# Designing a minibinder for a Halostella HalOD1 output domain-containing protein

Target sequence: MTVKRQATNRGRGEDDPDEPASTERARIGDPESYETASAAVVAALAEARNVDPTDLPPLFDWVDPDALDSVVRAATVRFRYAELLVTASADAVVVRDPAD

Starting binder sequence: SNYMSMEEFIEAMIEFIKKYAPMSEEMAEEMKENFREIMEAYADEEKVDEAMEAMKALVKLYFGKNEELLEEFAKFLEENKEVIREILKDLKNQ

Structure prediction before any mutation:
Amino acid sequence: MTVKRQATNRGRGEDDPDEPASTERARIGDPESYETASAAVVAALAEARNVDPTDLPPLFDWVDPDALDSVVRAATVRFRYAELLVTASADAVVVRDPAD
Amino acid sequence: SNYMSMEEFIEAMIEFIKKYAPMSEEMAEEMKENFREIMEAYADEEKVDEAMEAMKALVKLYFGKNEELLEEFAKFLEENKEVIREILKDLKNQ
Repeated sequence: MTVKRQATNRGRGEDDPDEPASTERARIGDPESYETASAAVVAALAEARNVDPTDLPPLFDWVDPDALDSVVRAATVRFRYAELLVTASADAVVVRDPAD
Repeated sequence: SNYMSMEEFIEAMIEFIKKYAPMSEEMAEEMKENFREIMEAYADEEKVDEAMEAMKALVKLYFGKNEELLEEFAKFLEENKEVIREILKDLKNQ
């Protein structure tokens, strides 16, 4: 039995020196395939927490989902869901543990 | 001509919001970044109404249960619509 390690360094760019180091927990790379940006965010959060989406605390406890859908149409937005940092745009939803 | 920069207007929006809701420095910086993203996404003076709708949505995102803030912020943006238009025009021409 041969153990294979696939480690590539391509695309490993934290090229923003002003952004604190953080750990990416989940990524939705095609948020437009979801009915709404909020649905993509819920899916990303469920992945980050390794739970079924119905087990998540309601998104509305932190952010208004209708407002989220509205902003993401053309802009990137960052917000907190509990201890997690969410970055949402039409191109991707990324969930991270915040630095510090 | 408008002499107020994008960054100065973003600071004015944050200071306005602080009159109605508590805001940590971390949240203020996050909101400033979000406002900047909105204005850059709508960098065109013909999109001022869309930019204003997005900025109102951003405040609703954080403070959706604060009806007074939502109403007063909408008025604040309308009173400064020409300032916003000039900022978007300047961004378009960069």

All structures and binding outcomes here were computed by structure prediction, and none was measured experimentally.

## Binder helices 2 and 3 opposite the target's helix

Round 1 substituted A to K at position 41, in binder helix 2, and predicted affinity decreased. A41 had rested on target A75, whereas lysine lay against A74. Binder Y62 gained packing on target F79, but binder E30 and N34 lost theirs on R78 and V77. A long, charged side chain probably suited these small nonpolar neighbors poorly.

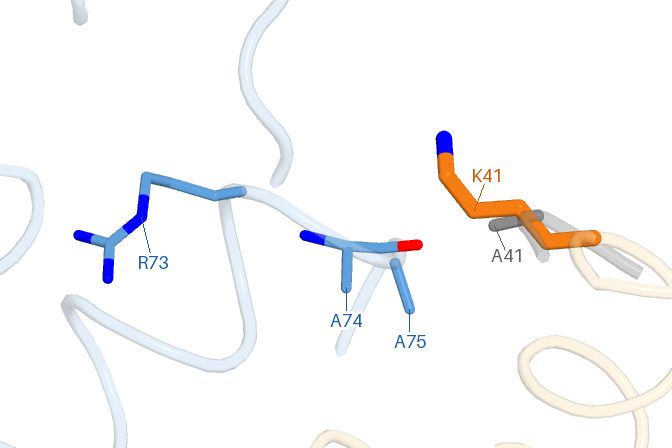
A to K at position 41 near target A74 and A75, with the old side chain gray, the new one orange and target residues blue. Throughout, dashed lines are the polar contacts of just the one model drawn; the text follows the consensus of the predictions, so the two can differ.

Round 2 tried A to N at position 57, in helix 3, and the design ranked far higher. Alanine had only grazed target A67, S70 and V71. Asparagine packed against A67 and S70, and binder E37 gained a salt bridge to target R78. A compact polar group plausibly filled the space while suiting the serine hydroxyl. This design became the baseline.

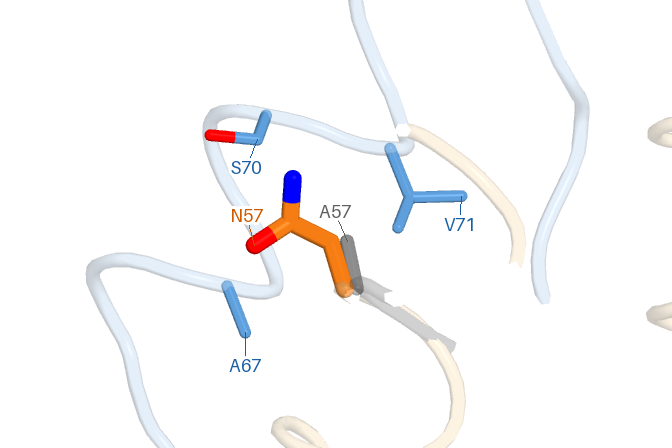
A to N at position 57, with target A67, S70 and V71.

In round 3, N to V at position 57 scored far below the baseline. Valine kept target A67 but lost S70, and binder E30 and E37 lost their contacts with target R78, E37 also leaving T76. A branched side chain unable to hydrogen-bond seemed a poor partner for S70.

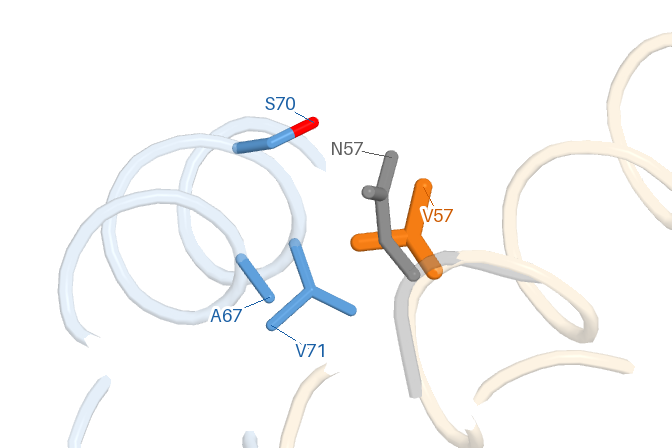
N to V at position 57, with target A67, S70 and V71.

Round 4, N to F at position 57, gave a much poorer predicted binder. The ring left target S70 and lay against V63, A67, L68 and V71. Binder I38 lost target V71, and binder E30 moved from R78 and F79 to R80. The extra hydrophobic contact may have come at the cost of crowding the interface.

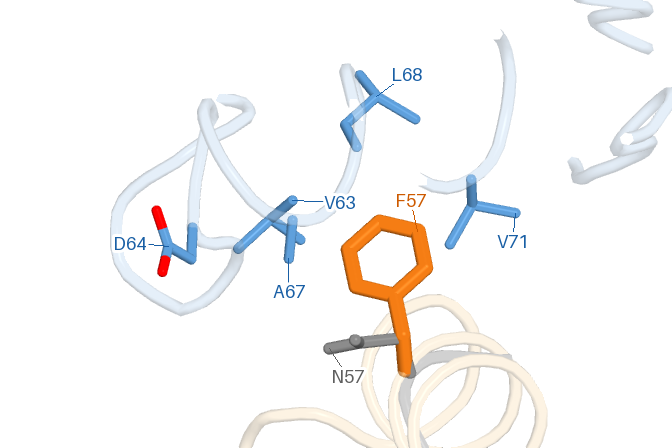
N to F at position 57, with the old binder overlaid on the new pose and target V63, A67, L68 and V71 shown.

## Helix 3 and the target's hydrophobic patch

Round 5 made the substitution L to F at position 61, which the calculation disfavored. L61 had packed on target V63, A67 and L68, with a backbone-to-backbone hydrogen bond to D64. Phenylalanine also reached V71, V77 and F79, but that bond disappeared and the binder shifted, taking its N34 off target V77 and the R78 backbone. The ring was probably too large for the original seating.

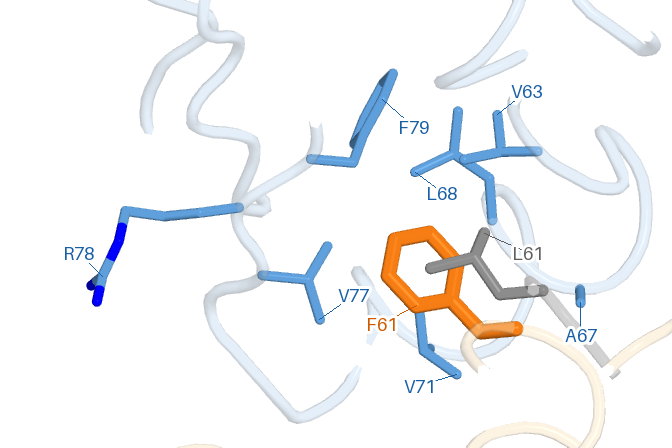
L to F at position 61, with target V63, A67, L68, V71, V77 and F79.

With L to I at position 58, round 6 ranked lower. Leucine had brushed target V71 and V77, while isoleucine packed on V71. However, binder I38 lost V71, E37 lost target T76 and N57 lost target S70. Branching nearer the backbone may have unsettled the neighboring side chains.

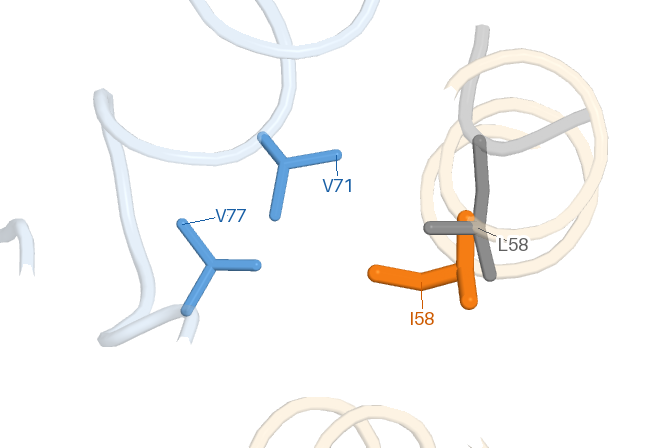
L to I at position 58, with target V71 and V77.

Round 7 tested N to S at position 57, and predicted affinity fell, though less than with valine or phenylalanine. Serine hydrogen-bonded to target S70 but gave up asparagine's packing on A67 and S70, while binder E26 picked up target R80. Polarity apparently helped here, but serine seemed too short to fill the space.

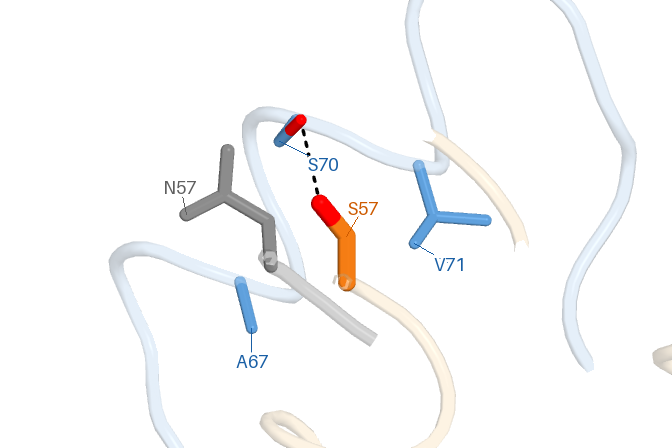
N to S at position 57, with target A67, S70 and V71.

In round 8, L to H at position 61 was strongly disfavored. The complex could not be placed with confidence, so no new contacts could be interpreted. A polar ring presumably fitted badly among target V63, A67 and L68, where leucine had packed.

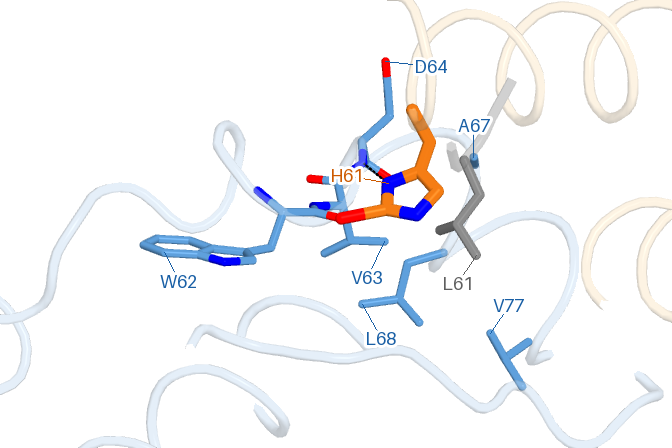
L to H at position 61, with target V63, D64, A67 and L68.

## Helix 2 and positions on the flanking helices

Round 9, A to G at position 41, scored far below the baseline. Alanine's contact with target A75 vanished with nothing stable in its place, and binder K60 lost its packing on target D64. Glycine also tends to weaken helices. Together with the lysine result, this suggested a need for a small, helix-friendly side chain.

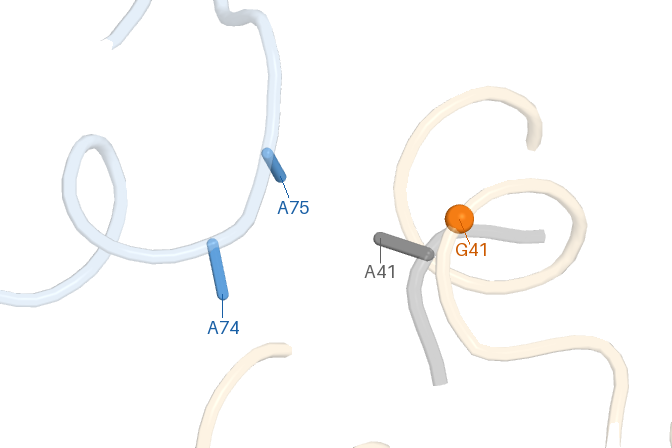
A to G at position 41, with target A74 and A75.

Round 10 introduced N to W at position 34, and predicted affinity dropped sharply. N34 had sat close to the target's strand, at V77 and the R78 backbone. With tryptophan, no reliable binding arrangement emerged, possibly because there was too little room for so large a ring.

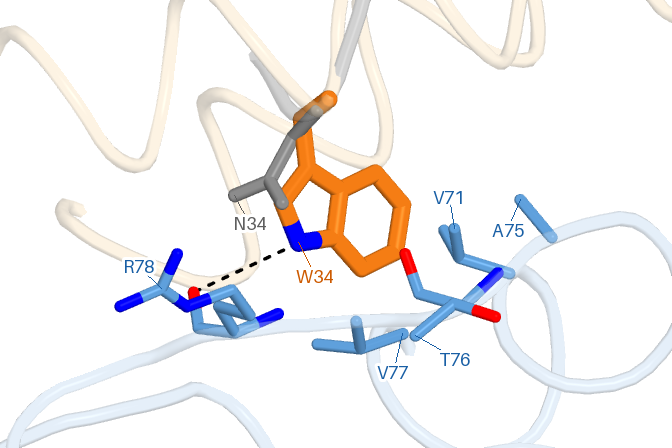
N to W at position 34, with target T76, V77 and R78.

In round 11, Y to K at position 20 left the ranking essentially unchanged. Neither side chain at this helix 1 position made lasting contact with the target, which probably explained the tolerance. The baseline kept Y20.

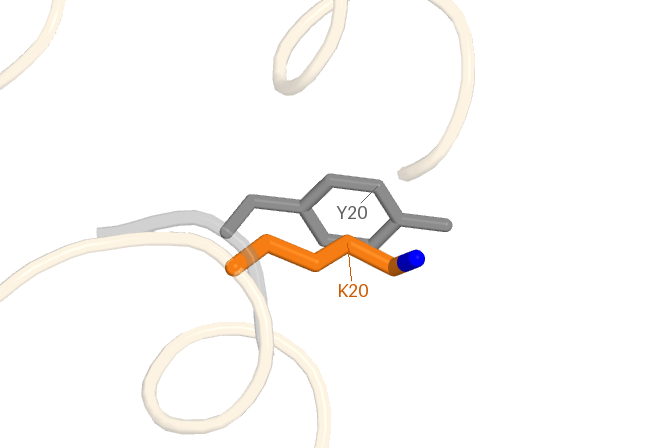
Y to K at position 20, with no target residue near enough to show.

Round 12, N to Y at position 57, ranked far lower. Tyrosine packed on target A67 and S70, as asparagine had. Binder E30 gained hydrogen bonds to the target backbone at F79 and R80, and binder K60 exchanged packing on D64 for a salt bridge. These contacts did not explain the decline, although both aromatic results suggested that bulk was unwelcome here.

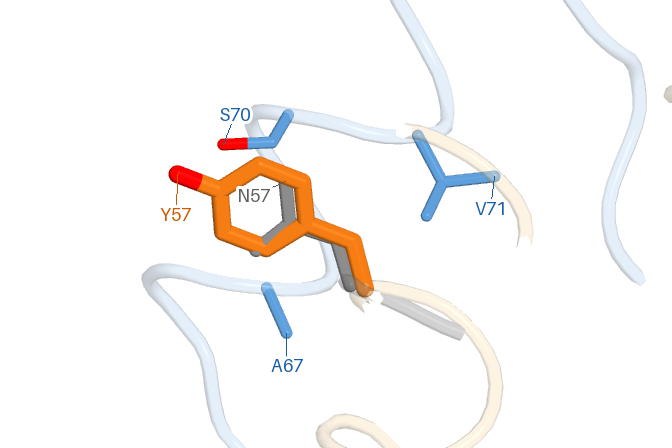
N to Y at position 57, with target A67, S70 and V71.

Round 13 tried N to A at position 34 and produced a better predicted binder. Alanine gave up the packing on target V77 and the hydrogen bond to the R78 backbone, only skimming A75 and T76. Binder E37 traded its T76 packing and R78 salt bridge for packing on A75 and a hydrogen bond to the T76 backbone. Binder A41 gained target A74, while binder E30 lost F79.

A smaller residue that favors helices may have let helix 2 settle more comfortably, consistent with the tryptophan result. The new baseline carried A34 and N57.

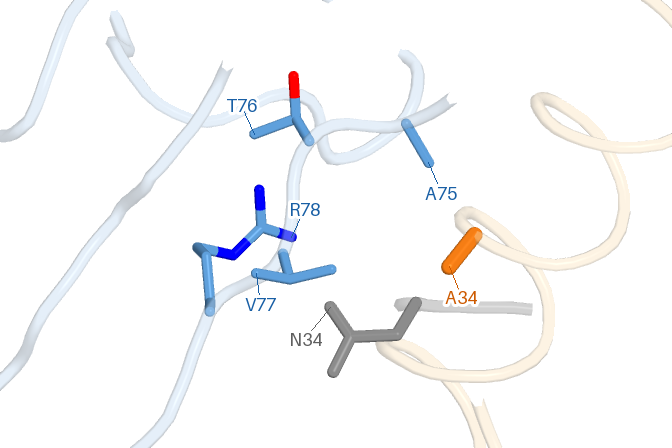
N to A at position 34, with target A75, T76, V77 and R78.

## The interface rim and the target's strands

After E to Q at position 37 in round 14, predicted affinity held about level. Glutamine reproduced both the packing on target A75 and the hydrogen bond to the T76 backbone. Length and hydrogen bonding therefore seemed to matter more than charge. E37 was retained.

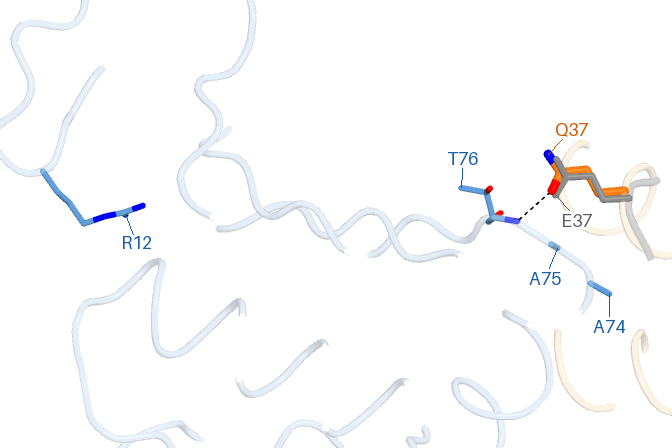
E to Q at position 37, with target A75 and T76.

Round 15, A to R at position 54 in helix 3, scored about the same as the baseline. Alanine had made only glancing contact with target V71. Arginine hydrogen-bonded to S70 but brought its positive charge near target R73, and the two effects may have cancelled. A54 stayed.

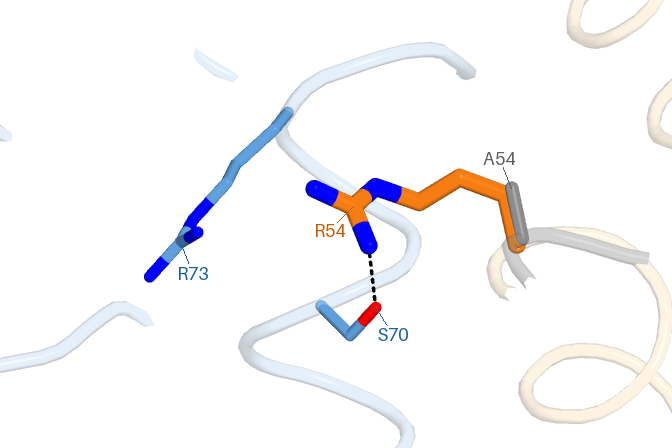
A to R at position 54, with target S70 and R73.

In round 16, the calculation disfavored K to Y at position 65, in the loop after helix 3. Lysine had packed on target F60, whereas tyrosine found no consistent partner. Lysine's flexible hydrocarbon stem could probably lie against that ring in a way the stiffer tyrosine could not.

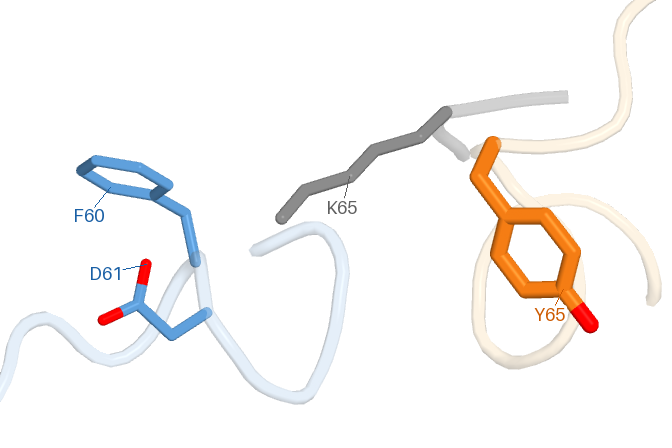
K to Y at position 65, with target F60 and D61.

Round 17 substituted E to F at position 30, in helix 2, and predicted affinity increased. Glutamate had packed on target R78 and formed a salt bridge with it. Phenylalanine kept the packing and extended it to F79 and L85. Binder Y62 also gained target F79, while binder N57 lost A67. Covering this nonpolar strand surface apparently outweighed the lost salt bridge, and the substitution was kept.

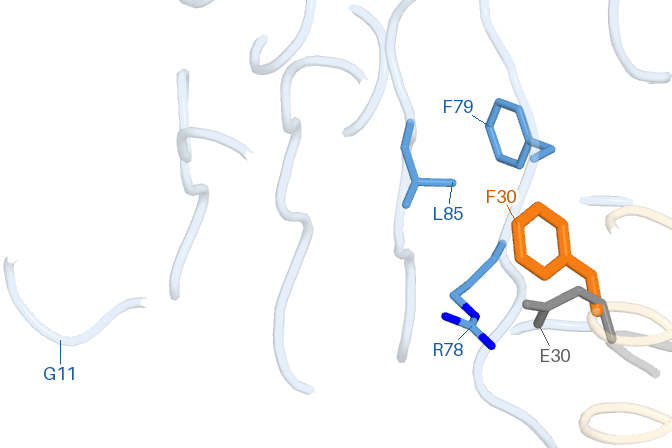
E to F at position 30, with target R78, F79 and L85.

## The assembled interface

The best design combined E to F at position 30, N to A at position 34 and A to N at position 57. It ranked far above the starting binder, and its interface was predicted with confidence.

Final binder sequence: SNYMSMEEFIEAMIEFIKKYAPMSEEMAEFMKEAFREIMEAYADEEKVDEAMEAMKNLVKLYFGKNEELLEEFAKFLEENKEVIREILKDLKNQ

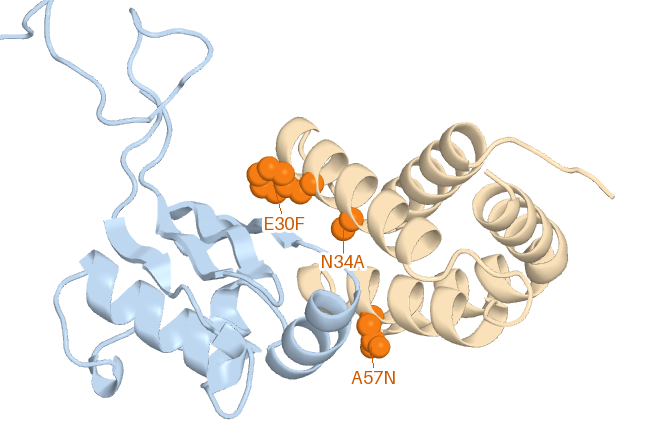
The final complex, with the target pale blue, the binder pale orange and side chains that differ from the start as orange spheres.

## What this target wants from a binder

The predictions favored a closely fitted aliphatic center, with binder L61 on target V63, A67, L68 and V77, its backbone bonded to D64, and binder L58 on V71. Beside it, position 57 did best with a compact polar side chain, asparagine, which in the final model packed on and hydrogen-bonded to target S70.

Along helix 2, the calculation preferred phenylalanine at position 30 over the target's strands, alanine at 34 and 41, and either glutamate or glutamine at 37 to reach the target's T76 backbone. In the loop, binder K65 was favored over tyrosine against target F60. Other modelled contacts went untested by substitution: binder E26 and E33 paired with target R80 and R78, Y42 lay on A74, K60 on D64 and A67, and Y62 met F79 and the R78 backbone.

The predictions argued against bulky rings at binder positions 34, 57 and 61, valine or serine at 57, isoleucine at 58, and lysine or glycine at 41. Added contacts often accompanied a lower rank when neighboring ones were disturbed, and the only aromatic substitution favored was the one facing target F79 and L85.